A binder for this site on NEMF, a subunit of the ribosome quality control complex, faces a mixed chemical problem. Strands bearing charged and aromatic side chains lie beside a methionine-rich loop and a short stretch of helix, and one small protein has to suit them all.

The target sequence is: MKTRFSTVDLRAVLAELNASLLGMRVNNVYDVDNKTYLIRLQKPDFKATLLLESGIRIHTTEFEWPKNMMPSSFAMKCRKHLKSRRLVSAKQLGVDRIVDFQFGSDEAAYHLIIELYDRVS

The starting design, a helical minibinder of 71 residues, is: PTEEEKEEAEDLLYDVVMKFLEEIGDRRRGLKLAEALQKIVEEFRAGKISFEEAKRRIAEVARRFVEEARQ

This is the structural model for those sequences.
Amino acid sequence: MKTRFSTVDLRAVLAELNASLLGMRVNNVYDVDNKTYLIRLQKPDFKATLLLESGIRIHTTEFEWPKNMMPSSFAMKCRKHLKSRRLVSAKQLGVDRIVDFQFGSDEAAYHLIIELYDRVS
Amino acid sequence: PTEEEKEEAEDLLYDVVMKFLEEIGDRRRGLKLAEALQKIVEEFRAGKISFEEAKRRIAEVARRFVEEARQ
């Protein structure tokens, strides 16, 4: 059974993500399953993949996850709003295990909210 | 084929299916398109066709699906 992130672990992960991924543009959003998504980010000469597994984990990955080439409605909406926007911030909301990923700035900003649960289901 | 070309082919397939779904809105035909394009990408990944040939075939199949959907 996979260990979930602690609050301390989440802060460390977010610090790493903010240090490495801020300012990169969204290239694509893929489905792995109904709770797991891959966001491809890029800038000149660098690409990264952000894995978001709702309730479970958030991290970059170099592993080749099986992707659904038929996009879900969520992936389509996500890509429509996020594509070509830059990741502006990845912030924990207060002390809760909730992360707010902001893409774009000002009135064009979109927020992707990911919750991480305390217990493994 | 290089890993960069493999990623580019995958992104191209996905972008084509996305565009089809956005413009046509027929998810059943979209699935058939995705399946047809997957076969082309698999041939490319297996080294059976070049990257340029894969791109050409993807474009041809996409045009056919759009044409058929608009009849």

All structures and outcomes here are computed predictions, and none comes from an experiment. Each candidate is compared with the parent sequence, the best design up to that point, and substitutions always refer to the binder.

What does E35L do, given that Glu35 in the binder's second helix has no steady contact with the target? The candidate ranks worse. Leu35 makes no steady contact either, while binder Glu10 loses its hold on target Arg40, Lys67 and Met69. Nothing local explains this result.

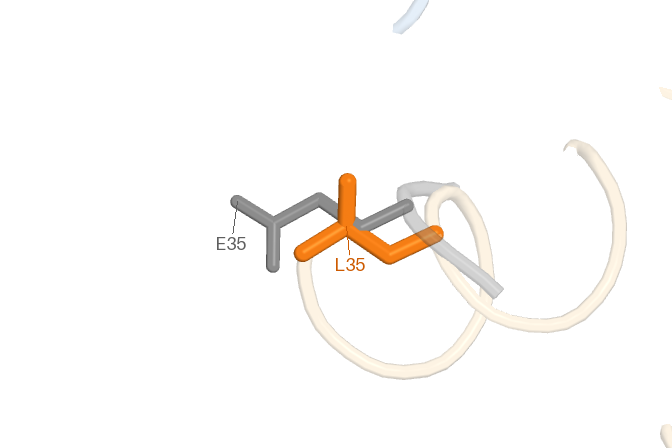
E35L has no target residue near enough to draw; close-ups show the old side chain in gray, the new in orange and target residues in blue. Throughout, dashed lines are the polar contacts of just the one model drawn; only those that persist from model to model count as bonds in the text.

In the first helix, Asp11 hydrogen-bonds to target Asn27 and Tyr30 and forms a salt bridge with Arg40. How does D11N fare? It is predicted to be harmful. Asn11 keeps only the bond to Tyr30. The amide is similar in size but neutral, which suggests that the negative charge matters here.

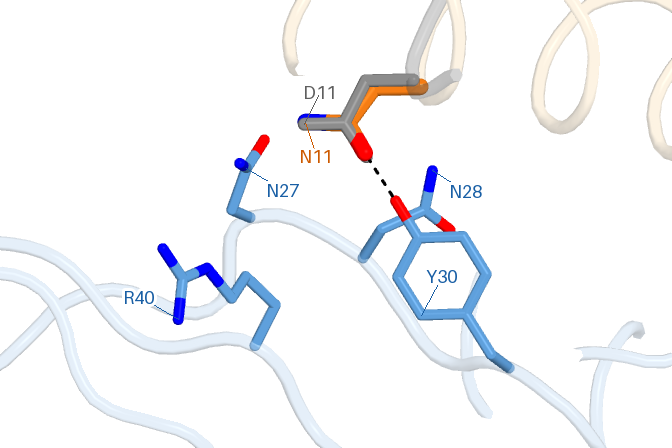
D11N is shown with target Asn27, Asn28, Tyr30 and Arg40.

Leu13 rests against target Met69. What follows from L13R? This candidate ranks better and becomes the parent sequence. Arg13 hydrogen-bonds to the backbone of target Lys67, Asn68 and Met69. Its long, donor-rich side chain probably satisfies loop carbonyls that leucine cannot, outweighing the salt bridges that binder Glu10 gives up.

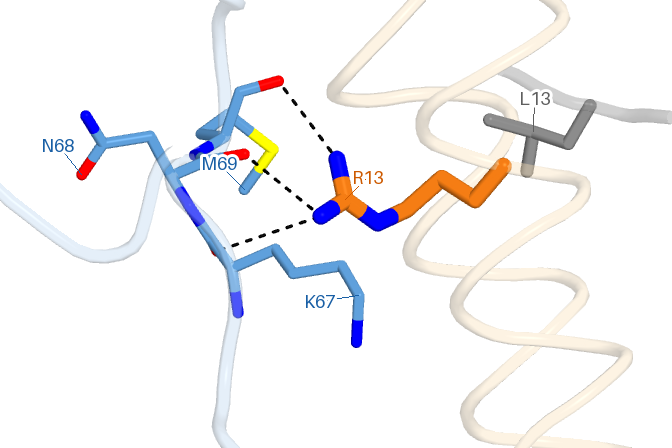
L13R is shown with target Lys67, Asn68 and Met69.

Tyr14 now lies against target Tyr30, Asp31, Lys67 and Pro71 and hydrogen-bonds to Asp31, while Glu35 grazes Met69. Where does Y14T/E35Q rank? It comes out far behind in the prediction. Gln35 settles against Met69, but Thr14 only skims the target, and binder Asp11 loses its salt bridge to Arg40. Losing the large ring is the likelier cause, although the substitutions are not separated.

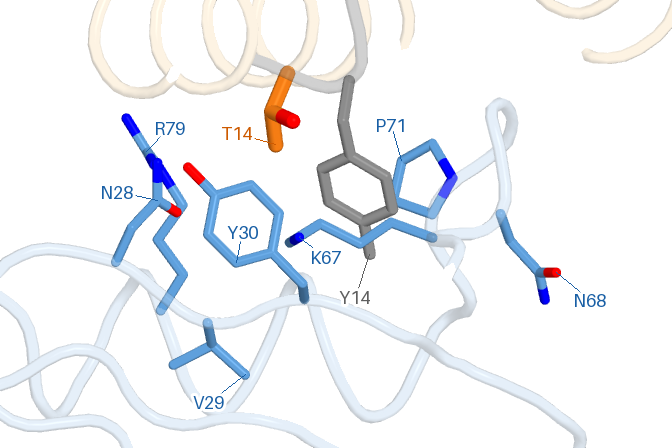
Y14T is shown with nearby target residues, including Tyr30, Lys67 and Pro71.

What does E35L do in this parent sequence, where Glu35 just reaches target Met69? This time it is predicted to be harmless, with no gain. Leu35 packs against the methionine, but that contact appears too peripheral to matter.

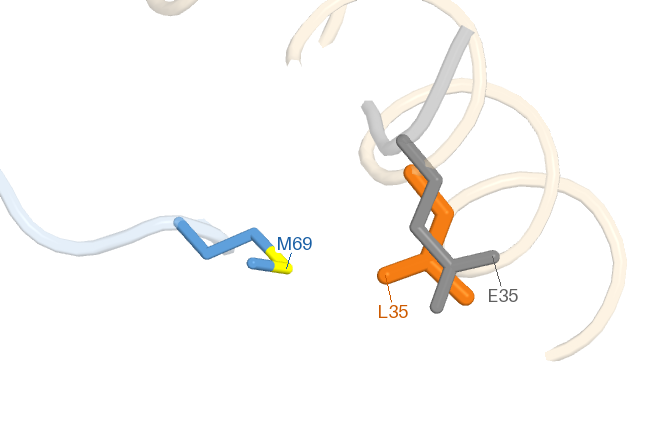
E35L is shown beside target Met69.

Glu7 forms a salt bridge with target Arg40, and Met18 contacts Pro71, Ala75, Met76 and Arg79. What is the effect of E7R/M18A? The pair is predicted to be helpful, and both substitutions are carried forward. Arg7 sits near the like-charged Arg40, Ala18 retains only Arg79, and binder Tyr14 now reaches Arg79 too. A smaller residue at 18 may let the helix seat more closely, but the contacts do not clearly explain the gain, and neither substitution can claim it alone.

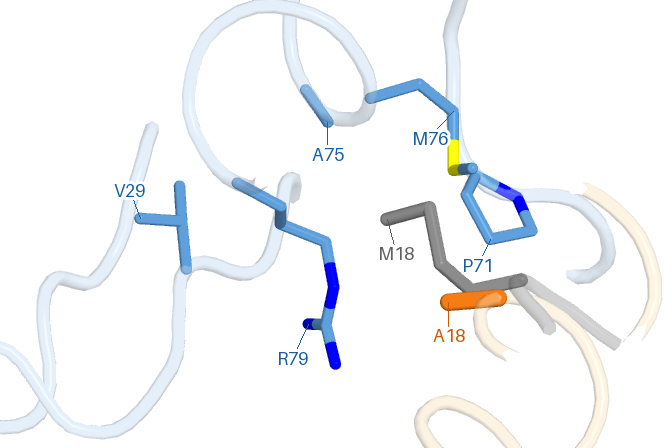
M18A is shown with target Val29, Pro71, Ala75, Met76 and Arg79.

How does E35L/A62G compare, with Glu35 at the edge of target Met69 and Ala62, in the third helix, making no steady contact? The ranking is about level, so the parent sequence stays. Leu35 only brushes Met69 and Gly62 stays clear of the target, consistent with both positions lying outside the main interface.

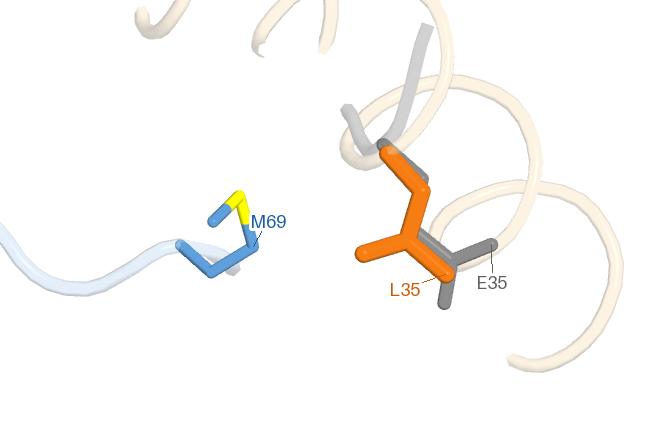
E35L is shown next to target Met69.

Glu3 sits close to the like-charged target Glu64, and Glu10 leans on Lys67 and hydrogen-bonds to its backbone. What happens with E3R/E10A? The candidate comes out ahead in the prediction and takes over as the parent sequence. Arg3 bonds to the backbone of target Glu62, Ala10 lightly touches Glu64 and Lys67, and binder Arg13 adds packing against Met69. Removing acids near Glu64 plausibly eases repulsion, though the share of each substitution is unknown.

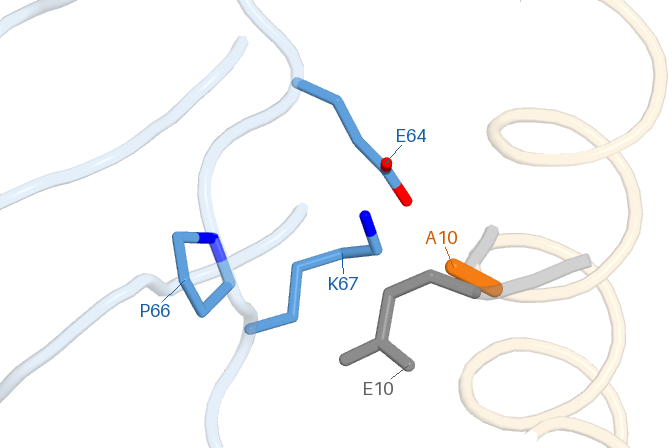
E10A is shown with target Glu64, Pro66 and Lys67.

Tyr14 spans target Tyr30, Asp31, Lys67, Pro71 and Arg79, while Gly30 in the second helix just meets Met70. How does Y14M/G30M do? It ranks far worse, and no reliable bound arrangement is predicted. Methionine lacks the ring and hydroxyl of tyrosine, and it may also crowd the target loop at position 30. Either could be responsible.

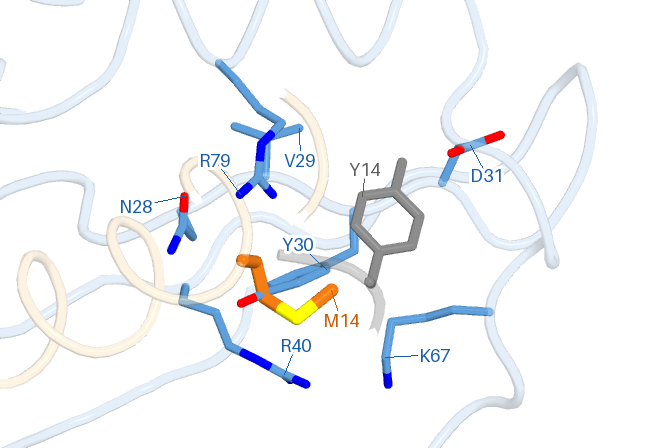
Y14M, laid onto the parent sequence's pose, is shown with target residues including Tyr30, Asp31 and Arg79.

What about Y14L/A18K, which alters the same tyrosine along with the alanine resting on target Arg79? This pair is predicted to be very harmful, leaving the binder's placement uncertain. Leucine cannot hydrogen-bond to target Asp31, and lysine would bring bulk and positive charge toward Arg79, so both are suspects.

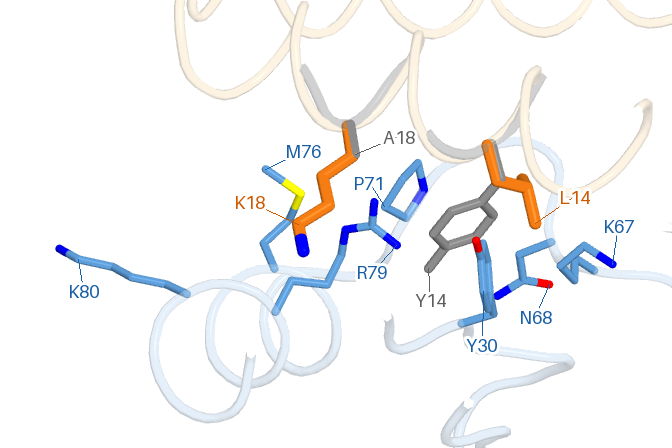
Y14L/A18K, laid onto the parent sequence's pose, is shown with target residues including Tyr30, Pro71, Met76 and Arg79.

Asp15 packs against and hydrogen-bonds to target Tyr30, and it pairs with Arg79. What does D15M bring? The candidate ranks worse. Met15 makes only glancing contact with target Asn28 and Arg79, and binder Tyr14 loses Arg79. This spot seems to need a carboxylate more than extra hydrophobic surface.

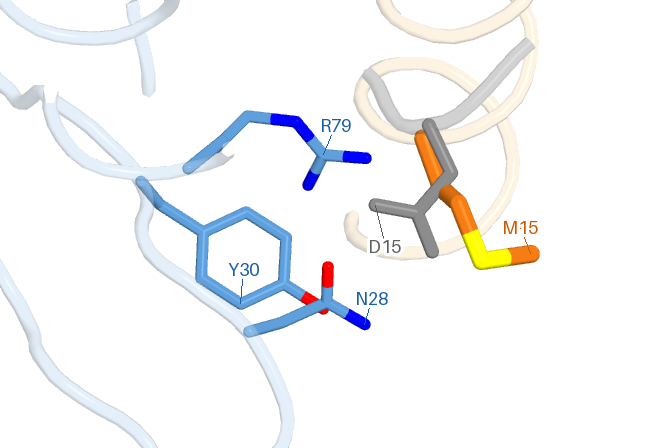
D15M is shown with target Asn28, Tyr30 and Arg79.

In the second helix, Leu31 contacts target Met70 and Gln38 contacts Met69. How does L31V/Q38V rank? It finishes about even and is not kept. Val31 still reaches Met70, Val38 hardly meets Met69, and binder Val17 and Ala18 pick up Met70 and Met76. The flexible methionines may accommodate such modest changes in shape.

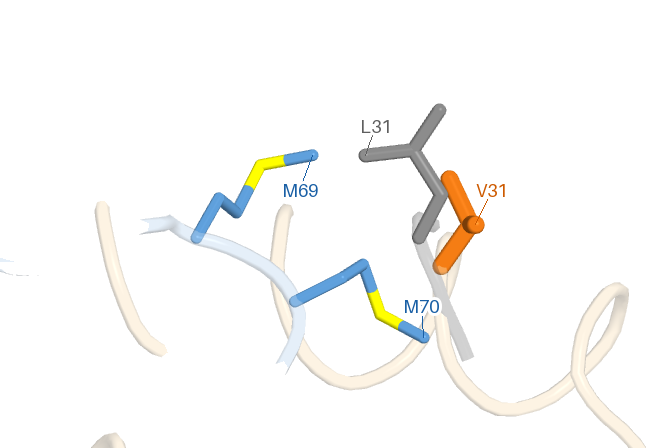
L31V is shown with target Met69 and Met70.

Gly30 borders target Met70, and Arg45 forms a salt bridge with Glu64. What comes of G30F/R45H? The candidate falls far behind in the prediction, with no dependable pose. Phenylalanine may not fit against the loop, and the shorter, mostly neutral histidine is a poor partner for Glu64.

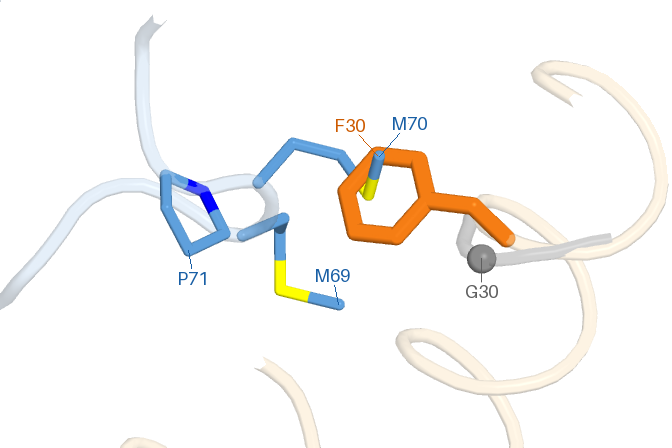
G30F, laid onto the parent sequence's pose, is shown with target Met69, Met70 and Pro71.

Arg3 bonds to the backbone of target Glu62, and Arg13 to that of Asn68 and Met69. What is the result of R3E/R13Q? It is predicted to be harmful. Glu3 again sits near the negative Glu64, and Gln13 has only a faint contact with Met69. Both arginines' backbone bonds are gone, which probably accounts for the decline.

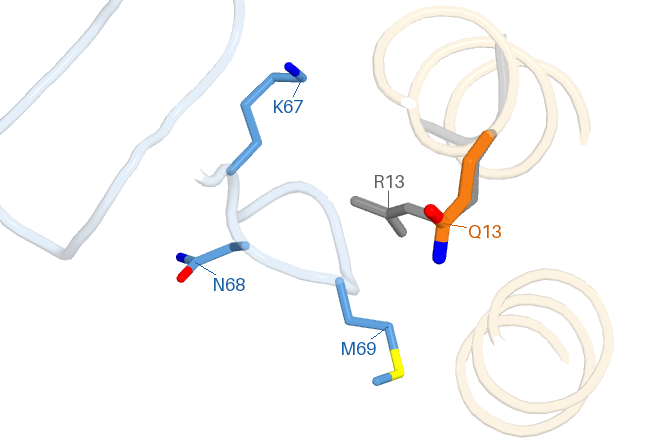
R13Q is shown with target Lys67, Asn68 and Met69.

Glu4 only brushes target Lys47, as Gly30 does Met70. Where does E4Q/G30R land? It ranks far worse, and the model cannot place the binder with confidence. E4Q is a mild change at a marginal contact, so suspicion falls on position 30. Every large residue tried there accompanies a lost pose, though always with another substitution present.

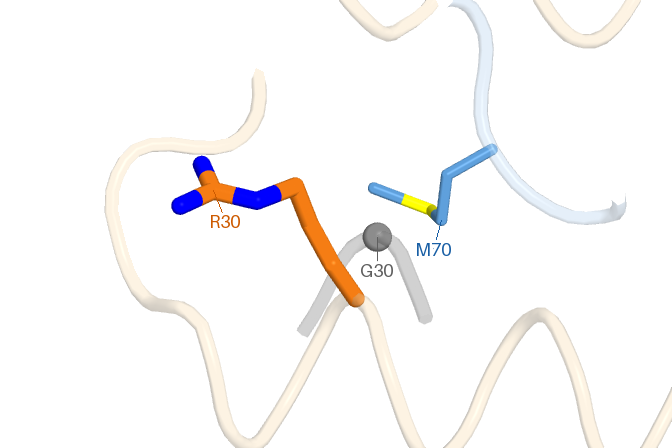
G30R, laid onto the parent sequence's pose, is shown beside target Met70.

Ala34 nestles against target Met69, and Arg45 pairs with Glu64. How does A34E/R45Q compare? It comes out behind in the prediction. Glu34 still contacts Met69, but binder Gln38 no longer does, and Gln45 scarcely reaches Glu64. The lost salt bridge, a charge beside a greasy methionine, or both may be the cost.

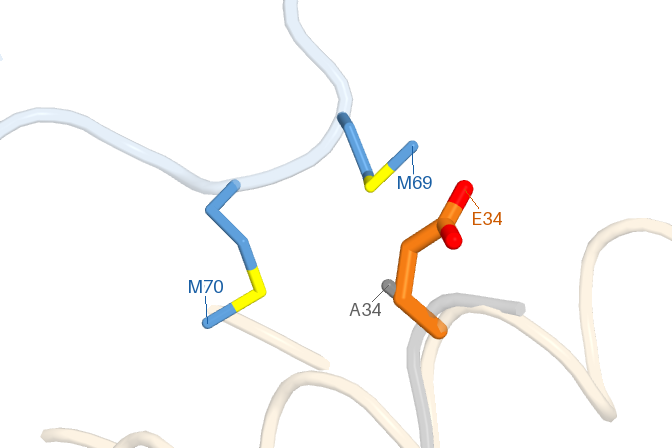
A34E is shown with target Met69 and Met70.

Arg13 both packs against target Met69 and bonds to the loop backbone, while Glu35 grazes Met69. What does R13W/E35R do? The candidate ranks far worse. Trp13 keeps the packing but loses the hydrogen bonds, Arg35 has no steady contact, and binder Gln38 loses Met69. Arg35 may contribute, but the leucine, glutamine and tryptophan results together suggest that backbone bonding is what counts at position 13.

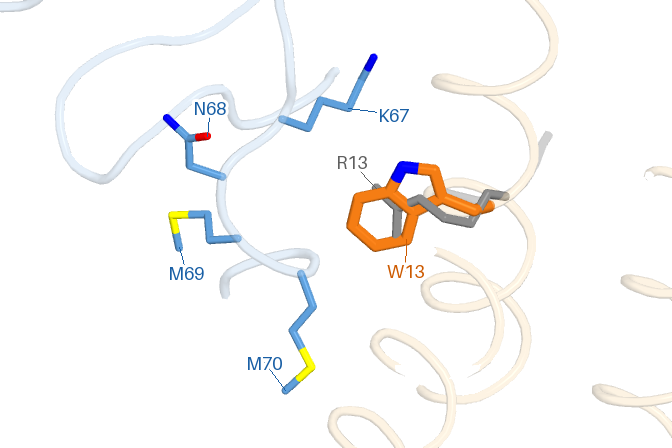
R13W is shown with target Lys67, Asn68, Met69 and Met70.

The best design overall carries E3R/E7R/E10A/L13R/M18A. It ranks far better than the starting design and has a confidently predicted interface.

Its sequence is: PTREEKREAADLRYDVVAKFLEEIGDRRRGLKLAEALQKIVEEFRAGKISFEEAKRRIAEVARRFVEEARQ

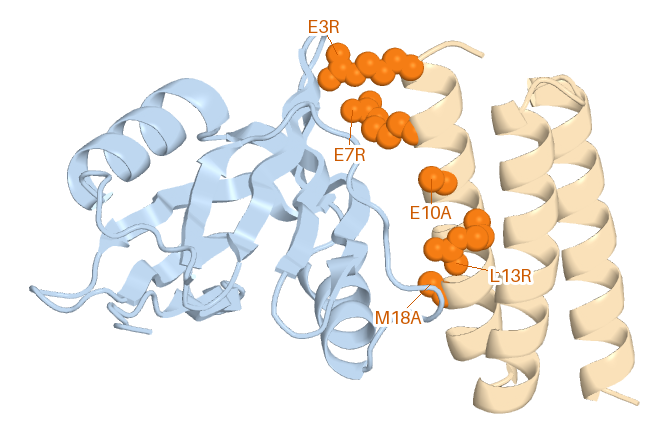
The final complex shows the target in pale blue, the binder in pale orange and the side chains that differ from the start as orange spheres.

What, then, does this target want? The predictions favor a first helix with arginine at 13 to bond to the backbone of the target's Asn68 and Met69, and aspartates at 11 and 15 to meet target Arg40 and Arg79. Tyrosine at 14 appears central, offering a ring for packing and hydrogen bonding to target Asp31, although it is only ever replaced alongside another residue. Paired substitutions also support arginine at 3 and 7 and alanine at 10 and 18.

Around the target's Met69, Met70 and Pro71, the favored design supplies nonpolar contacts from Val17, Leu21, Leu31 and Ala34 and a backbone hydrogen bond from Arg27, while its Arg45 pairs with target Glu64. Position 35 offers no predicted gain. The predictions argue against removing the charges at 11 and 15 and, less directly, against bulk in place of Gly30, a nonaromatic residue at 14, loss of Arg45 and acidic side chains near target Glu64.